Researcher: The target is a bacterial J domain-containing protein, possibly just one domain of it: MMKWKNLKTNYSSQLEKIKQQSPHERLGIDQGASTEDVKKAYRQKVLLYHPDKTDAFMSEYSEEVIKLLNEAVSQIRGK

The starting binder is a nanobody: DVQLQASGGGSVQAGGSLRLSCVASQNTFDLLLMGWYRQVPGSQRERVALIIEDGPIYAGSVEGRFTISRDNAKNSIYLQMNNLKPEDSAVYYCRAFAKGAYWGQGTQVTVSS

A model of the two together, with the target as the first chain:
């Protein structure tokens, strides 16, 4: 109920917080994390933001989060 | 932008198999996350399978029956669907994530009992 009417405003605030995080923070890993830890963290985050079923508002938020996670992986790999 | 073209849908009897294909306009090696979703009329699209460099992720309802694969030389991903059931009937969509999020055109899968 509360989430229905305020979803876009809340999503924008949460997305800005994620954008301010370092690449490692976005993935929830230490800066010394191995290549394998980066892959594992990315996979686990994808599972959180790509559940089996989503409503339309969560789908939009999840898409934007996934784009930010992709950016984080690219930055860690020096791309 | 990435353009995605899905194909391979059709009609099949329960227990049958189909193979879906999705061709991307750019090298799939550069697409960290790709996958298949499906939708029946009146419902939201649901995840079927995703593939990343770390391997596949499946919805529980299709695990063991469906296999997603990637062929970077052909800029393609595939969905091999075995032991199809009537509840697998849907429009199947290919998706890719890069800087943006992209959908392919849907391909209809119809499984009759």
């Amino acid at each position: 109920m509360m989430k229905w009417k305020n979803l876009k405003t809340n999503y924008s605030s949460q997305l800005e917080k994620i954008k301010q995080q370092s690449p490692h923070e976005r993935l929830g890993i230490d800066q010394g994390a191995s290549t394998e830890d980066v892959k594992k963290a990315y996979r686990q985050k994808v599972l959180l933001y790509h559940p089996d079923k989503t409503d339309a508002f969560m789908s939009e938020y999840s898409e934007e989060v996934i784009k930010l996670l992709n950016e984080a992986v690219s930055q860690i790999r020096g791309k | 932008d990435v353009q995605l073209q899905a194909s391979g849908g059709g009609s099949v009897q329960a227990g049958g198999s189909l193979r879906l294909s999705c061709v991307a306009s750019q090298n799939t090696f550069d697409l960290l996350l790709m996958g298949w979703y499906r939708q029946v009329p009146g419902s939201q699209r649901e995840r079927v399978a995703l593939i990343i460099e770390d391997g596949p992720i499946y919805a529980g309802s299709v695990e063991g029956r469906f296999t997603i694969s990637r062929d970077n030389a052909k800029n393609s991903i595939y969905l091999q669907m075995n032991n199809l059931k009537p509840e697998d009937s849907a429009v199947y969509y290919c998706r890719a994530f890069a800087k943006g999020a992209y959908w392919g055109q849907g391909t209809q899968v119809t499984v009759s009992s």

Where is the site?

Modeller: Mostly on target helices, where Y42, V46, L47, I66 and V73 offer nonpolar surface among polar and charged residues such as K39, R43, E63, N70 and R77. The target loop from H50 to T54 also takes part. Numbering is sequential along each chain, with no antibody scheme. All structures and binding effects here are predictions from modelled interfaces, not measurements.

Researcher: Call the best design so far the reference, beginning with this nanobody. Is the P56E and G100E variant worth pursuing?

Modeller: No, it is predicted to bind worse. It adds negative charges to CDR2 and CDR3, but neither it nor the reference settles into a reliable pose, so contacts cannot say why.

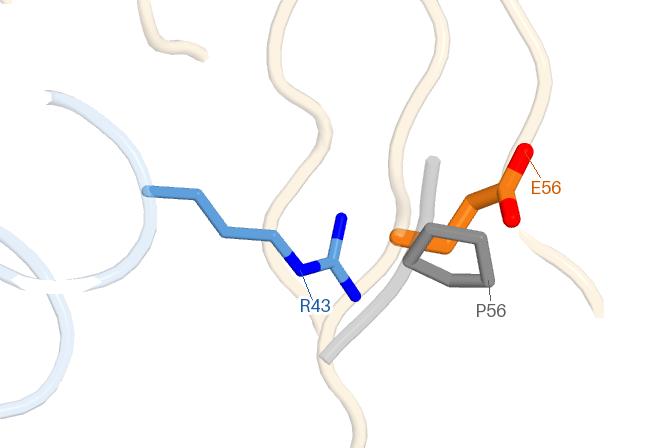
P56E near target R43, with the old side chain gray, the new one orange and target residues blue. These views use one predicted model apiece and draw its polar contacts as dashes; only those that persist from model to model count as bonds in the text.

Researcher: If the reference acquires D54F, which way would binding move?

Modeller: Probably nowhere; the prediction stays flat. An aromatic ring replaces a CDR2 carboxylate, and the nanobody's placement remains uncertain.

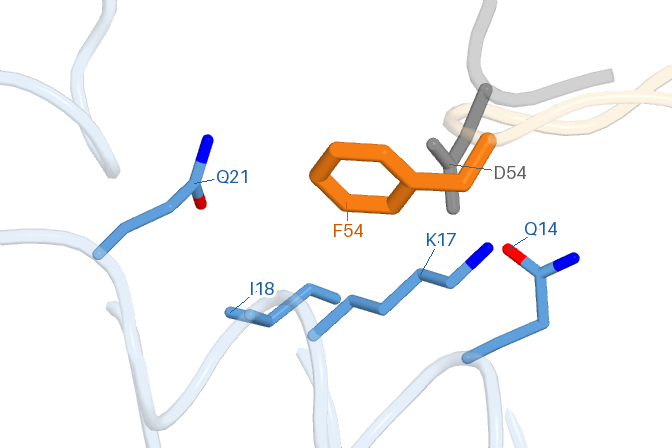
D54F with target Q14, K17, I18 and Q21, the old binder laid onto the new pose.

Researcher: Does I52E weaken or strengthen the grip?

Modeller: It weakens the predicted grip. A hydrophobic CDR2 side chain becomes charged, with no dependable pose to interpret.

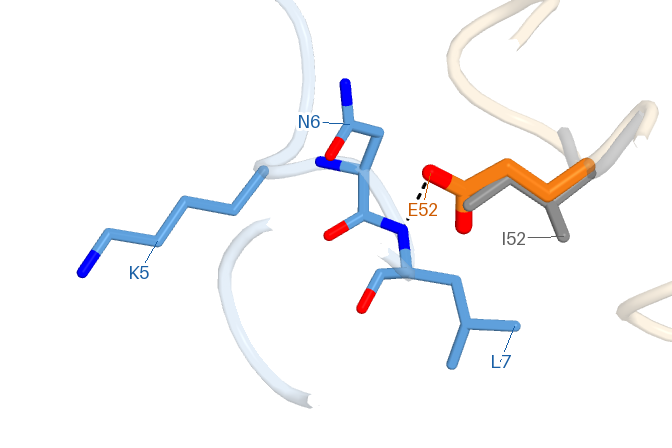
I52E with target K5, N6 and L7, the old binder laid onto the new pose.

Researcher: Is L50H worth pursuing?

Modeller: No, computed binding is worse. This CDR2 leucine becomes a more polar histidine, but the contacts are too uncertain to offer a reason.

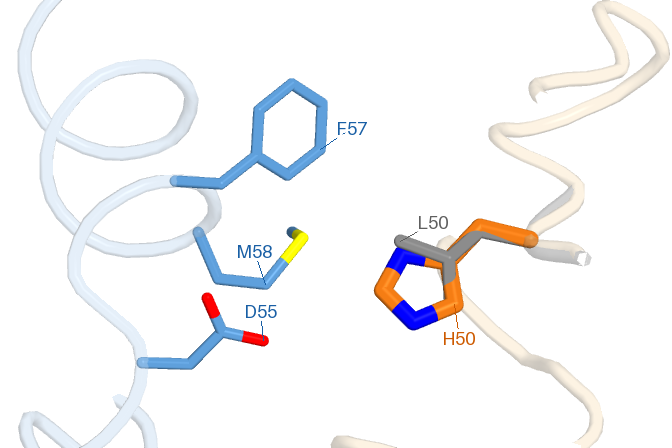
L50H with target D55, F57 and M58, the old binder laid onto the new pose.

Researcher: Where would I57E take binding?

Modeller: Far upward, by prediction. The nanobody now has a credible pose, where E57 in CDR2 forms a salt bridge with target R43 and rests against target L47. That charge pair plausibly fixes the loop in place. This variant becomes the reference.

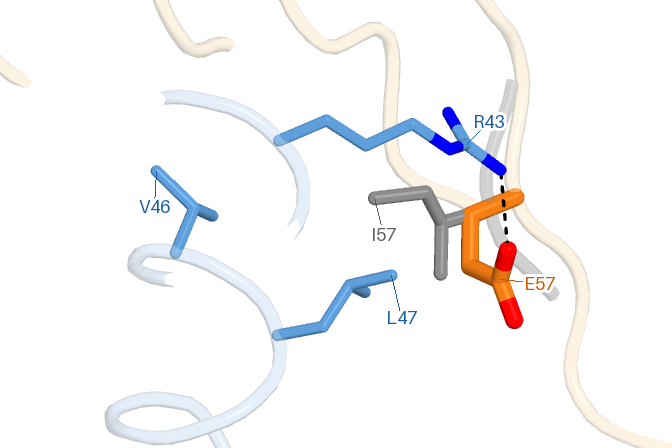
I57E with target R43, V46 and L47.

Researcher: Does G100S loosen or tighten the grip?

Modeller: Neither; the modelled grip is essentially unchanged. Glycine and serine alike only graze target K67 from this CDR3 position, so the added hydroxyl seems to have little to do. The reference keeps glycine.

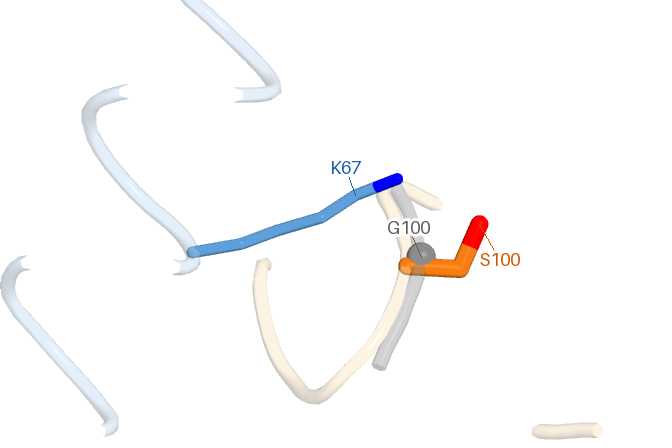
G100S with target K67.

Researcher: Is L32I with A101N worth pursuing?

Modeller: No, it is expected to bind worse. In CDR1, L32 lies against target Y42, N70 and V73, while isoleucine keeps only Y42. Binder L33 also loses its packing with target I66, and binder E53 with target Y42. In CDR3, N101 adds a hydrogen bond to target E63, which alanine already touches. The lost packing may outweigh that bond, though neither substitution is isolated.

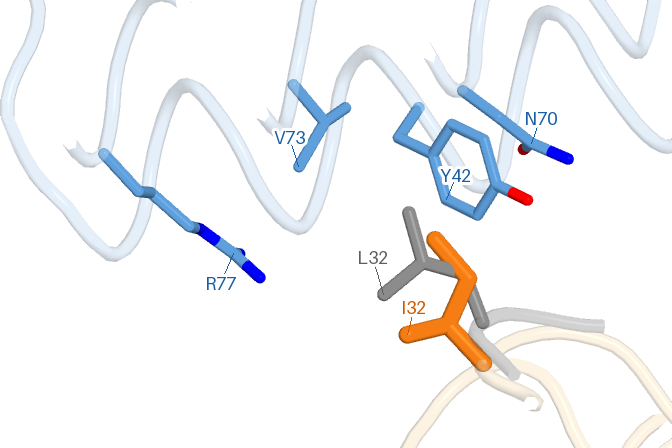
L32I with target Y42, N70, V73 and R77.

Researcher: Suppose the reference acquires K99D. Which way does binding go?

Modeller: Downward, in the prediction. Either residue at this CDR3 position merely brushes target K67, and binder F97 even gains a backbone hydrogen bond to target N70. The contacts do not explain the decline.

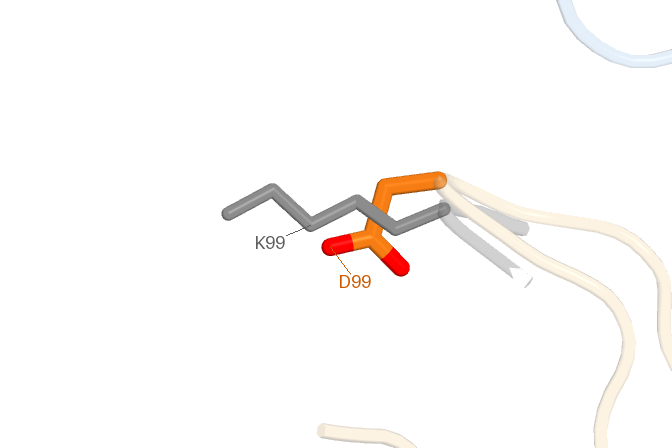
K99D, with no target residue close enough to be drawn.

Researcher: Does I52V weaken or strengthen the hold?

Modeller: It greatly weakens the predicted hold. Binder I52 nestles against target Y42, R43, V46 and L47, whereas with valine no reliable pose remains. Valine is just one carbon smaller, which suggests that filling this patch matters as well as being hydrophobic.

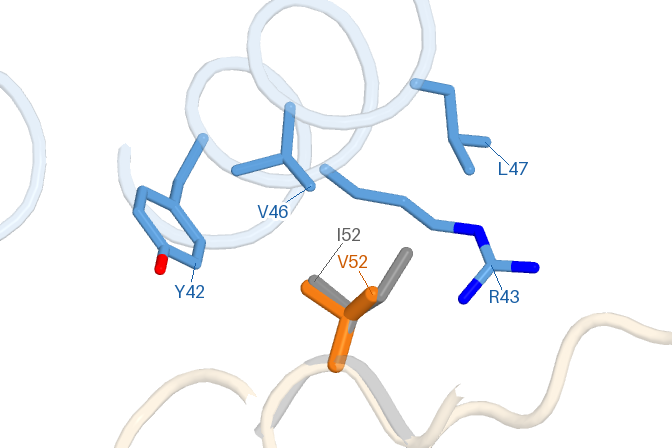
I52V with target Y42, R43, V46 and L47.

Researcher: Is the L32D and L33I variant worth taking further?

Modeller: No, modelled binding is worse. In CDR1, D32 keeps target Y42 but loses N70 and V73, while I33 keeps target V46 and trades I66 for Y42. Binder Y37 loses its packing against target H50. Binder Q44 gains contact with target T54 and D55, and binder R47 a backbone hydrogen bond with target D52, apparently without compensating. Aspartate probably suits this largely nonpolar surface poorly, but either substitution could be responsible.

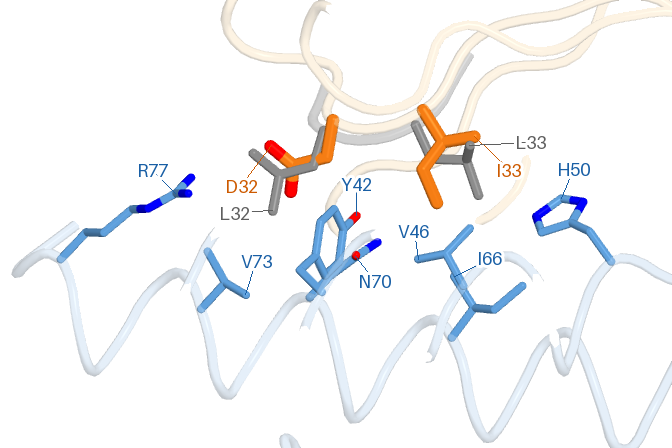
L32D and L33I with target Y42, V46, I66, N70 and V73 among the residues drawn.

Researcher: With I52R and G100H together, where would binding move?

Modeller: Sharply downward, by prediction, and the pose becomes uncertain. Binder G100 hardly meets the target, while I52 covers the patch around target V46. A long, charged arginine there is the likelier cause, although histidine may contribute.

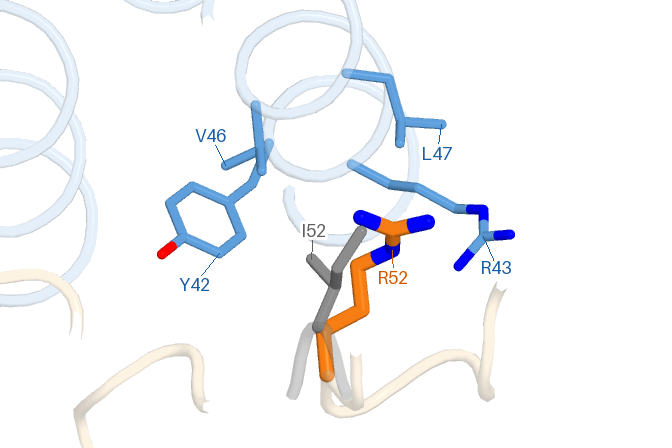
I52R with target Y42, R43, V46 and L47, the variant laid onto the earlier design's pose.

Researcher: Does E53Q strengthen or weaken the grip?

Modeller: It weakens the computed grip. E53 in CDR2 leans on target Y42 and forms a salt bridge with target R77. Glutamine keeps Y42 and touches target K39, but its neutral amide cannot make the bridge, which probably explains the loss.

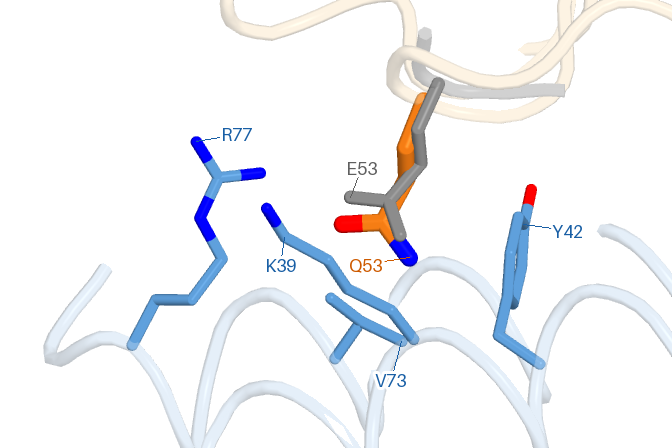
E53Q with target K39, Y42, V73 and R77.

Researcher: Is F29S with E53D worth pursuing?

Modeller: Yes, it is predicted to bind better, and both substitutions join the reference. The shorter D53 retains the contact with target Y42 and the bridge to R77. In CDR1, F29 skims target K79, while serine has no lasting contact. Binder G55 loses a backbone hydrogen bond to target R43. These contacts do not account for the gain, and neither substitution can take sole credit.

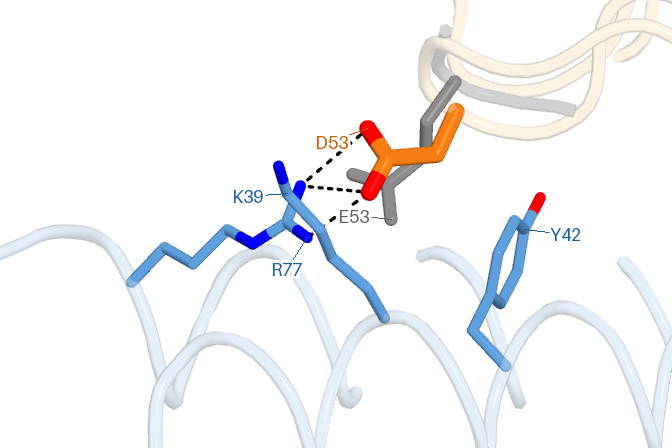
E53D with target K39, Y42 and R77.

Researcher: If this reference acquires E57N, which way would binding move?

Modeller: Far downward, the prediction says. Asparagine still touches target L47 but gives up the salt bridge with target R43. Binder R47 also loses a hydrogen bond to the backbone of target H50, while the backbone of binder F97 gains one to target N70. The missing charge is the likeliest cause.

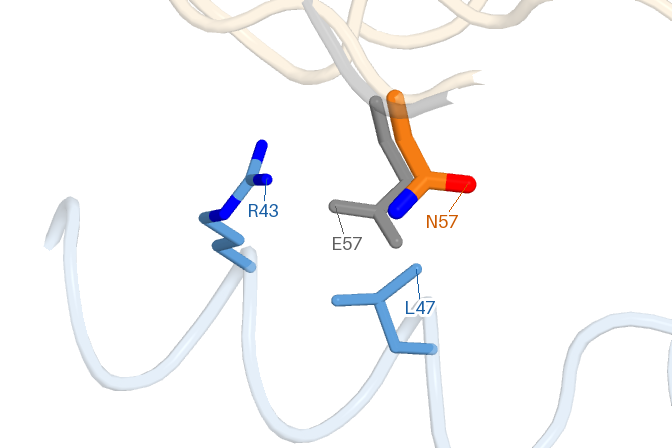
E57N with target R43 and L47.

Researcher: Do P56T and F97E together tighten or loosen the grip?

Modeller: Neither; predicted binding is about the same, so the reference stands. Binder position 56 bonds to target R43 through its backbone, which threonine preserves. In CDR3, F97 lies against target E63 and I66, and glutamate keeps only I66. New hydrogen bonds, from binder Q44 to the backbone of target T54 and from binder R95 to target H50, may offset that.

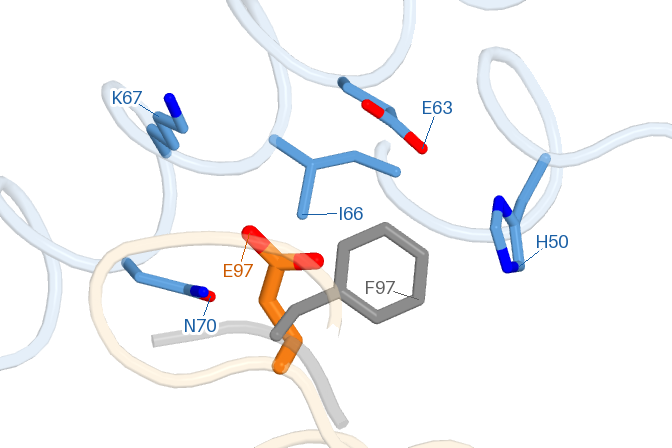
F97E with target H50, E63, I66, K67 and N70.

Researcher: Is A98G worth pursuing?

Modeller: Yes, it is expected to bind better, and it becomes the reference. A98 in CDR3 only grazes target K67 and N70. With glycine, the backbones of both G98 and F97 hydrogen-bond to target N70, perhaps because removing the methyl lets the loop settle closer. The F97 bond also appears with K99D and E57N, so it guarantees nothing alone.

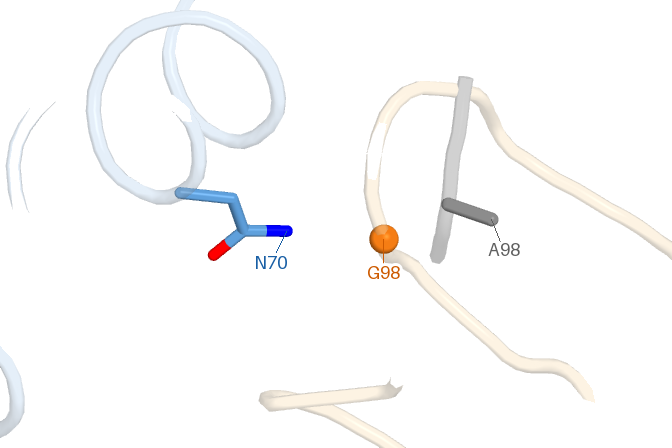
A98G with target N70.

Researcher: And where would E57D move binding?

Modeller: Probably nowhere; computed binding stays level, and the reference keeps glutamate. Aspartate preserves the salt bridge with target R43 and the packing against L47. Given how isoleucine and asparagine fare here, charge seems to matter more than length.

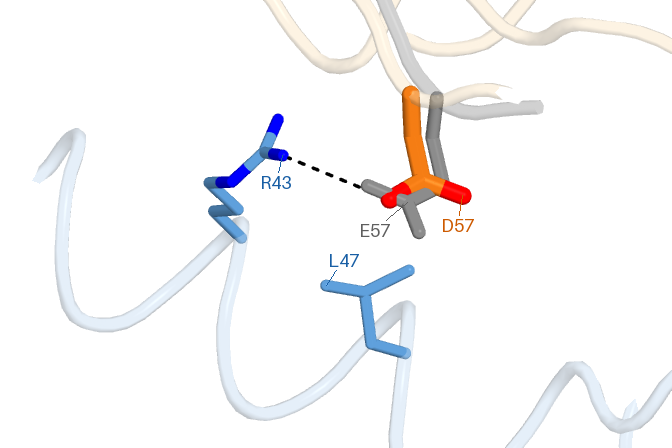
E57D with target R43 and L47.

Researcher: Which design is best overall?

Modeller: The one carrying F29S, E53D, I57E and A98G. It is predicted to bind far better than the start, with moderate confidence in its interface: DVQLQASGGGSVQAGGSLRLSCVASQNTSDLLLMGWYRQVPGSQRERVALIIDDGPEYAGSVEGRFTISRDNAKNSIYLQMNNLKPEDSAVYYCRAFGKGAYWGQGTQVTVSS

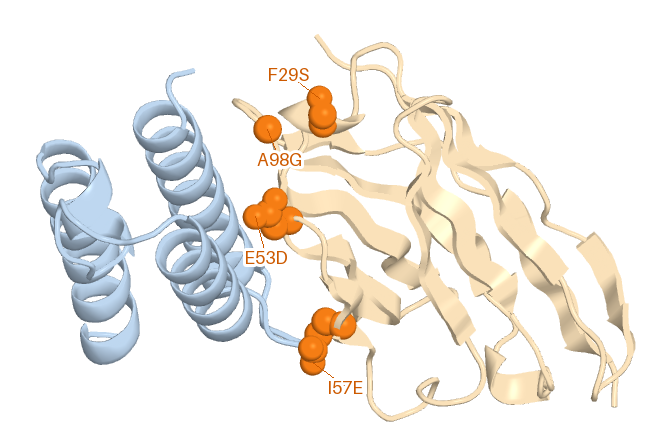
The whole final complex, with the target pale blue, the binder pale orange and side chains that differ from the start as orange spheres.

Researcher: What does this target want from a binder?

Modeller: The predictions favor close hydrophobic packing bordered by charge pairs. In CDR2, that means isoleucine at 52 against target Y42, R43, V46 and L47, either acidic residue at 57 for target R43, and an acid at 53 for target R77. In CDR1, they favor leucines at 32 and 33, reaching target V73 and I66. In CDR3, glycine at 98 offers its backbone to target N70.

The modelled interface also has binder Y37 and L50 against target H50, and salt bridges from binder D30, R47, D54 and R95 to target K79, D52, K39 and E63, respectively.

The predictions argue against shrinking or charging binder position 52, removing the charge at 53 or 57, and reversing it at 99. With less certainty, they also disfavor replacing the leucines at 32, 33 and 50.